# Antibody Fv substitutions against a DUF3168 domain-containing protein

This site on a DUF3168 domain-containing protein posed a problem of mixed chemistry: acidic and basic side chains lay close together on a helix, beside a loop and strand offering backbone groups and small nonpolar patches.

Target: MTGQQAITEICKMLDAGNVGIQIFKNRREVNFSGSEYIVVNHLPFPQECGLQEGYANINIHAKDTDTGEPDSGRIDQISALVLPLFKETEDAEGNIYTARLGAEFSLYDDSFVPDEDGTSYQNFKIKVTYYN

Starting Fv: VH: EVKLVESGPELKKPGETVKISCKASGFTDNNGFMNWVKQAPGKGLKWMGWIRTGTGETTYADDFKGRFAFSLETSASTAYLQINNLKNEDTATYFCARGEGLYSGFEYWGQGTTLTVSS VL: DIVMTQAPATLSVTPGDRVSLSCRASQSVDVYVYWYQQKSHESPRLLLKYADESISGIPSRFSGSGSGSDFTLTINSVEPEDVGMYYCQNNKNQRSTFGGGTKLEIK

All structures and binding outcomes were computed rather than measured. HC and LC denote the binder's heavy and light chains, each numbered sequentially.

Initially, HC Tyr103, HC Ser104 and LC Tyr50 converged on target Asp15, while LC Glu53 and LC Lys92 formed salt bridges with target Lys12 and Glu29, respectively.

## HC Leu102 to Tyr, LC Tyr32 to Leu

This pair was a predicted regression from the starting design. HC Leu102, in CDR-H3, had grazed target Asp15 and Asn18, and LC Tyr32, in CDR-L1, had grazed target Cys11. The variant could not be placed reliably, leaving the cause unclear.

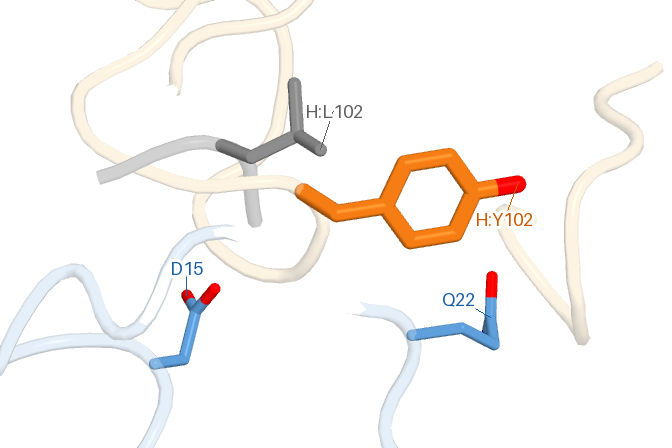
HC Leu102 to Tyr near target Asp15 and Gln22, with old side chains gray, new ones orange and target residues blue. Throughout, dashed lines are the polar contacts of just the one model drawn; the discussion ignores those that don't recur across predictions.

## LC Asp30 to Thr, LC Tyr50 to Phe

Predicted affinity fell sharply. LC Tyr50, in CDR-L2, had packed against target Lys12 and hydrogen-bonded to Asp15, whereas LC Asp30, in CDR-L1, only brushed target Lys25. No dependable pose emerged. Phenylalanine lacks the hydroxyl needed for that hydrogen bond, a plausible cause.

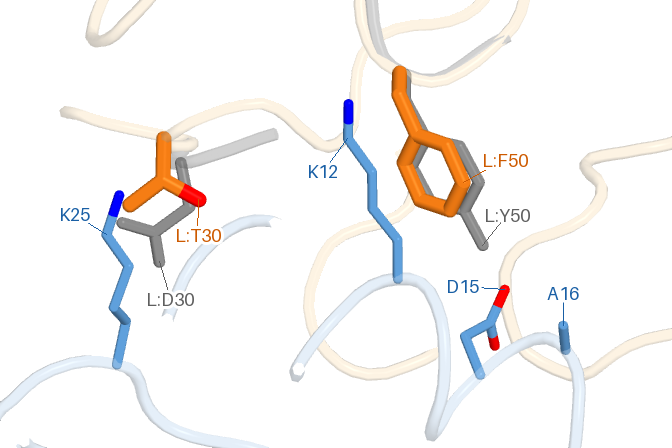
LC Tyr50 to Phe and Asp30 to Thr, overlaid on the earlier pose with target Lys12, Asp15, Ala16 and Lys25.

## LC Val31 to Gln, LC Asp52 to Glu

The resulting variant was modelled as about equal to the running best and was not kept. LC Gln31 packed against target Thr8 where valine had met Lys12, apparently an even trade along the helix. Neither acid at LC 52 held a lasting contact.

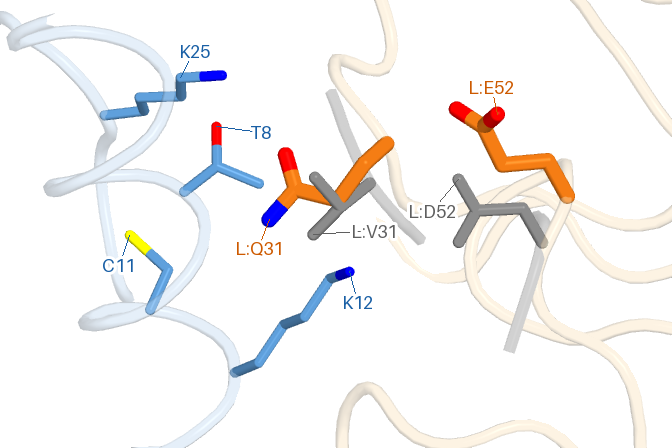
LC Val31 to Gln and Asp52 to Glu, with target Thr8, Cys11, Lys12 and Lys25.

## LC Asp30 to Glu, LC Tyr50 to Glu

These substitutions brought a large predicted regression, with no reliable pose. LC 30 stayed acidic, but LC 50 lost the ring that lay against target Lys12, and its carboxylate might have repelled target Asp15.

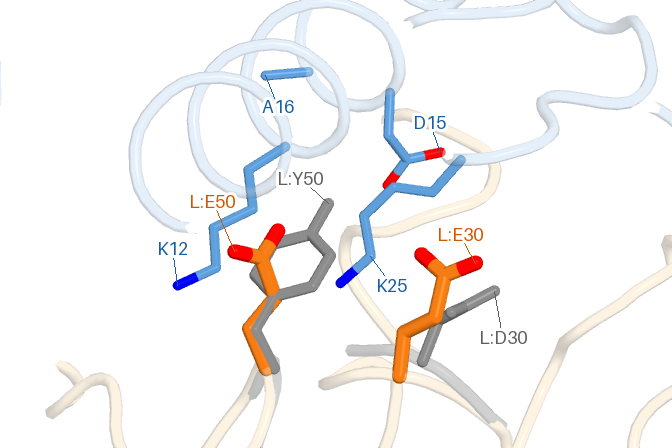
LC Tyr50 to Glu and Asp30 to Glu, overlaid on the earlier pose with target Lys12, Asp15, Ala16 and Lys25.

## HC Glu100 to Asp, LC Tyr32 to Pro

Computed affinity diminished greatly. HC Glu100, in CDR-H3, had lightly touched target Ala16 and Asn18, and LC Tyr32 had been similarly peripheral. Those contacts did not explain why placement became uncertain, although two setbacks involving LC Tyr32 suggested it might support its loop.

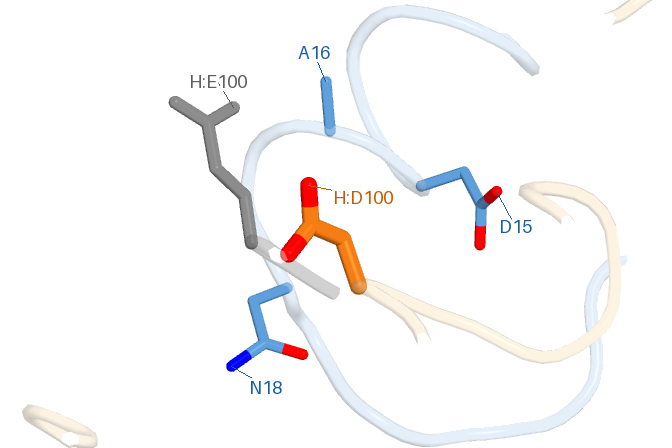
HC Glu100 to Asp, with target Asp15, Ala16 and Asn18.

## HC Asp29 to Glu, LC Tyr50 to Arg

This variant was predicted to be much the weaker binder and had no trustworthy pose. HC Asp29 had only skimmed target Asn18, making LC 50 the likelier cause. Arginine could in principle pair with target Asp15, but would bring positive charge beside Lys12.

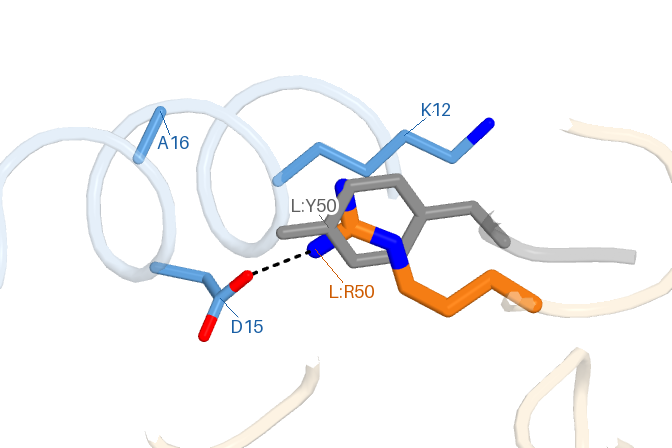
LC Tyr50 to Arg, with target Lys12, Asp15 and Ala16.

## HC Gly32 to Ser, HC Glu100 to Pro

The pair was a predicted improvement and became the running best. HC 32 still just reached target Asn18, while HC Pro100 added a faint contact with target Asp15 to those with Ala16 and Asn18. Such small changes explained little; proline may have steadied CDR-H3 or removed an unwelcome charge near Asp15.

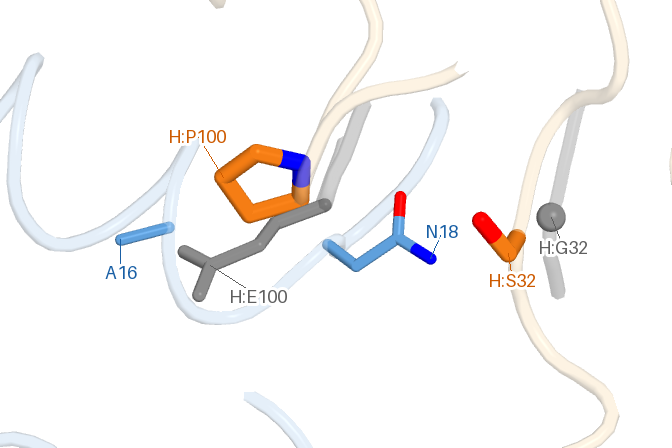
HC Glu100 to Pro and Gly32 to Ser, with target Ala16 and Asn18.

## HC Arg52 to Leu, HC Pro100 to Gln

Predicted affinity dropped far below the running best, and the pose became uncertain. HC Arg52, in CDR-H2, had sat near target Arg74, so leucine removed a potential repulsion. Any relief was apparently outweighed by losing the arginine, the proline or both.

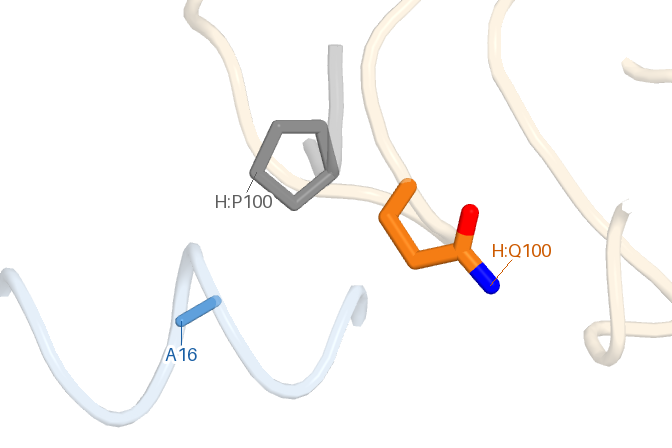
HC Pro100 to Gln, overlaid on the earlier pose with target Ala16.

## HC Tyr103 to Gln, LC Ser54 to Pro

This variant was modelled as a far stronger binder and was carried forward. HC Gln103 kept tyrosine's hydrogen bonds, from its own backbone to target Asp15 and to the target Ile23 backbone, but shed its packing and its bond to target Gln22. LC 54 made no steady contact either way.

Elsewhere, HC Arg52 gained a hydrogen bond to the target Gly20 backbone, HC Pro100 packed against target Ala16, and HC Leu102 against target Ile21. The slimmer glutamine may have let neighbouring residues settle, though LC Pro54 could have contributed indirectly.

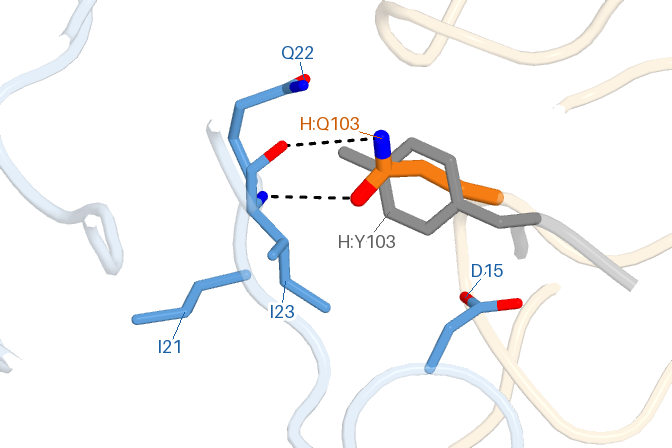
HC Tyr103 to Gln, with target Asp15, Ile21, Gln22 and Ile23.

## LC Tyr50 to Arg, LC Asn93 to Tyr

The prediction was a steep regression, without a credible pose. LC Asn93, in CDR-L3, had merely brushed target Gln22. Every replacement of LC Tyr50 had now fared badly beside a different partner substitution, suggesting that its ring and hydroxyl together suited target Lys12 and Asp15.

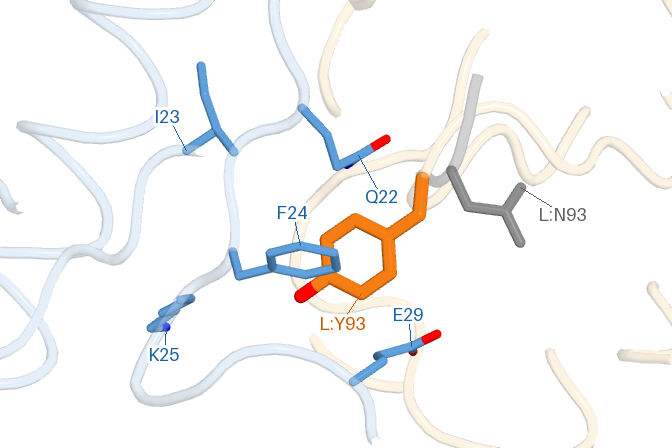
LC Asn93 to Tyr, with target Gln22, Ile23, Phe24, Lys25 and Glu29.

## HC Phe33 to His, HC Gln103 to Arg

Modelled affinity declined sharply. HC Arg103 formed a salt bridge with target Asp15 and still bonded to the Ile23 backbone, but the backbones of HC 102, 103 and 104 all lost their bonds to Asp15. HC His33 gave up phenylalanine's packing against target Gly20, and HC Leu102 left target Ile21. One charge pair seemingly could not replace that network.

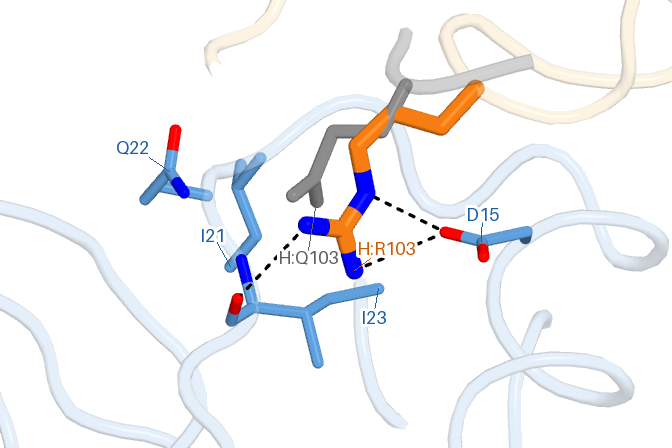
HC Gln103 to Arg, with target Asp15, Ile21, Gln22 and Ile23.

## HC Pro100 to His, HC Leu102 to Tyr

This variant was predicted to bind much more weakly. HC Tyr102 spread across target Gly20, Ile21 and Gln22, but HC His100 lost proline's packing against target Ala16. HC Phe33 also left target Gly20, and the HC Ser104 side chain released target Asp15. Despite new LC contacts, the added bulk may have unsettled the fit.

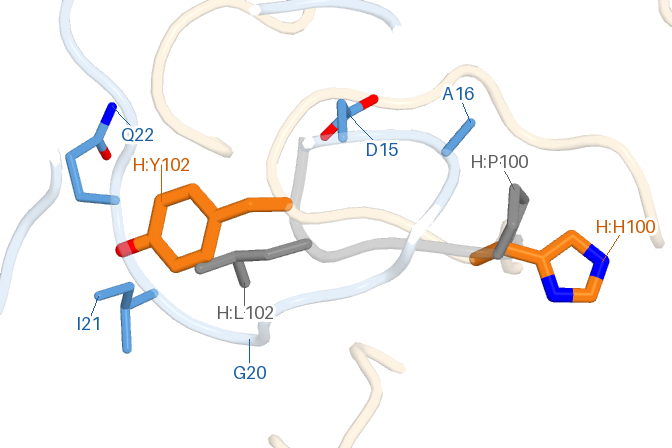
HC Leu102 to Tyr and Pro100 to His, with target Asp15, Ala16, Gly20, Ile21 and Gln22.

## LC Asp30 to Thr, LC Tyr34 to Asp

A large predicted regression followed. LC Asp30 had by now formed a salt bridge with target Lys25, which neutral threonine lost. LC Asp34 dropped tyrosine's light contact with target Asp15 and might have repelled it. HC packing against target Ala16 and Ile21 also disappeared.

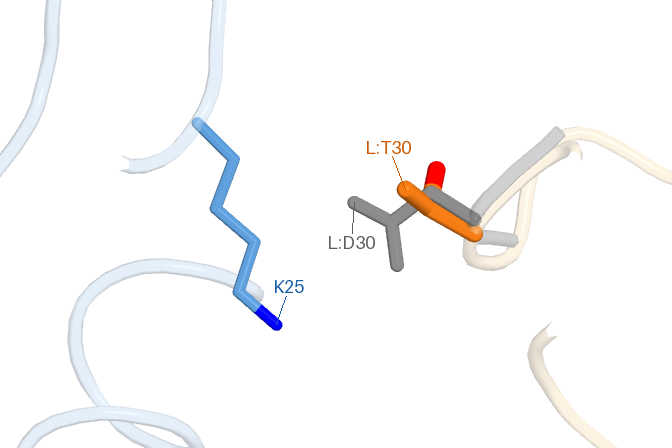
LC Asp30 to Thr, with target Lys25.

## LC Tyr34 to Ala, LC Glu53 to Ser

Predicted affinity diminished. LC Ser53 removed a like-charge encounter with target Glu9 but sacrificed the salt bridge to Lys12, possibly a poor trade. LC Ala34 no longer reached target Asp15, while HC Asn31 lost its backbone bond to target Asn18 and HC Pro100 its packing against Ala16.

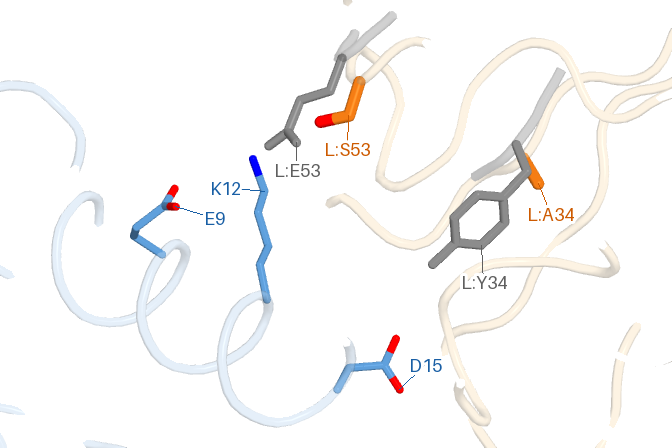
LC Glu53 to Ser and Tyr34 to Ala, with target Glu9, Lys12 and Asp15.

## HC Asn31 to Thr, HC Pro100 to Trp

This variant was the stronger predicted binder and was kept. HC Thr31, in CDR-H1, reached target Asn18 through a side-chain rather than a backbone hydrogen bond. HC Trp100 preserved packing against target Ala16 and added a bond to Asp15, as an indole with its NH can. LC Tyr50 gained contacts with both. These gains apparently outweighed losses at HC Phe33, HC Ser104 and LC Gln94.

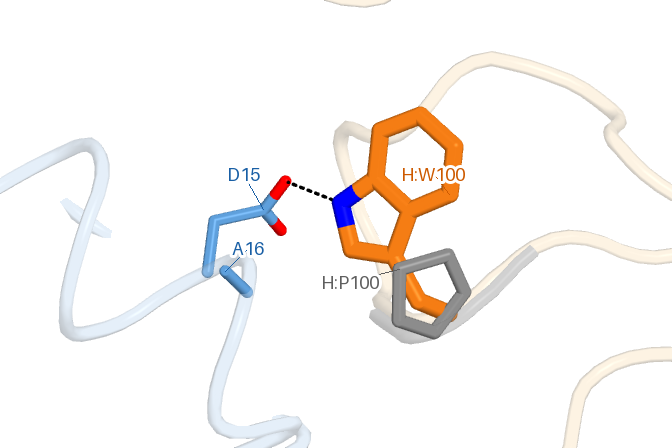
HC Pro100 to Trp, with target Asp15 and Ala16.

## What the predictions favored

That last variant was the overall best, with a confident modelled interface and far better predicted binding than the start. It carried HC Thr31, Ser32, Trp100 and Gln103, plus LC Pro54.

Final Fv: VH: EVKLVESGPELKKPGETVKISCKASGFTDNTSFMNWVKQAPGKGLKWMGWIRTGTGETTYADDFKGRFAFSLETSASTAYLQINNLKNEDTATYFCARGWGLQSGFEYWGQGTTLTVSS VL: DIVMTQAPATLSVTPGDRVSLSCRASQSVDVYVYWYQQKSHESPRLLLKYADEPISGIPSRFSGSGSGSDFTLTINSVEPEDVGMYYCQNNKNQRSTFGGGTKLEIK

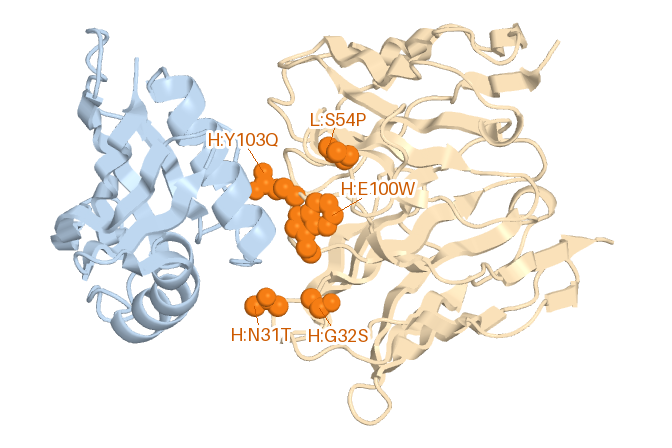
The final complex, with target pale blue, binder pale orange and side chains differing from the start as orange spheres.

Because substitutions came in pairs, individual preferences remained inferences. The predictions favored surrounding target Asp15 with neutral hydrogen-bond donors: the HC 102–104 backbone, HC Trp100 and LC Tyr50. They also favored a largely nonpolar ring at HC 100 against target Ala16, leucine at HC 102 against target Ile21, and glutamine at HC 103 reaching the target Ile23 backbone. HC Thr31 and Arg52 supplied hydrogen bonds to the target loop at Asn18 and Gly20.

Salt bridges belonged around this core, with acids at LC 30 and LC 53 meeting target Lys25 and Lys12, and LC Lys92 meeting target Glu29. The predictions argued against replacing LC Tyr32, Tyr34 or especially Tyr50, enlarging HC Leu102, crowding target Asp15 with new charges, or giving up a useful bond merely to relieve a nearby like charge.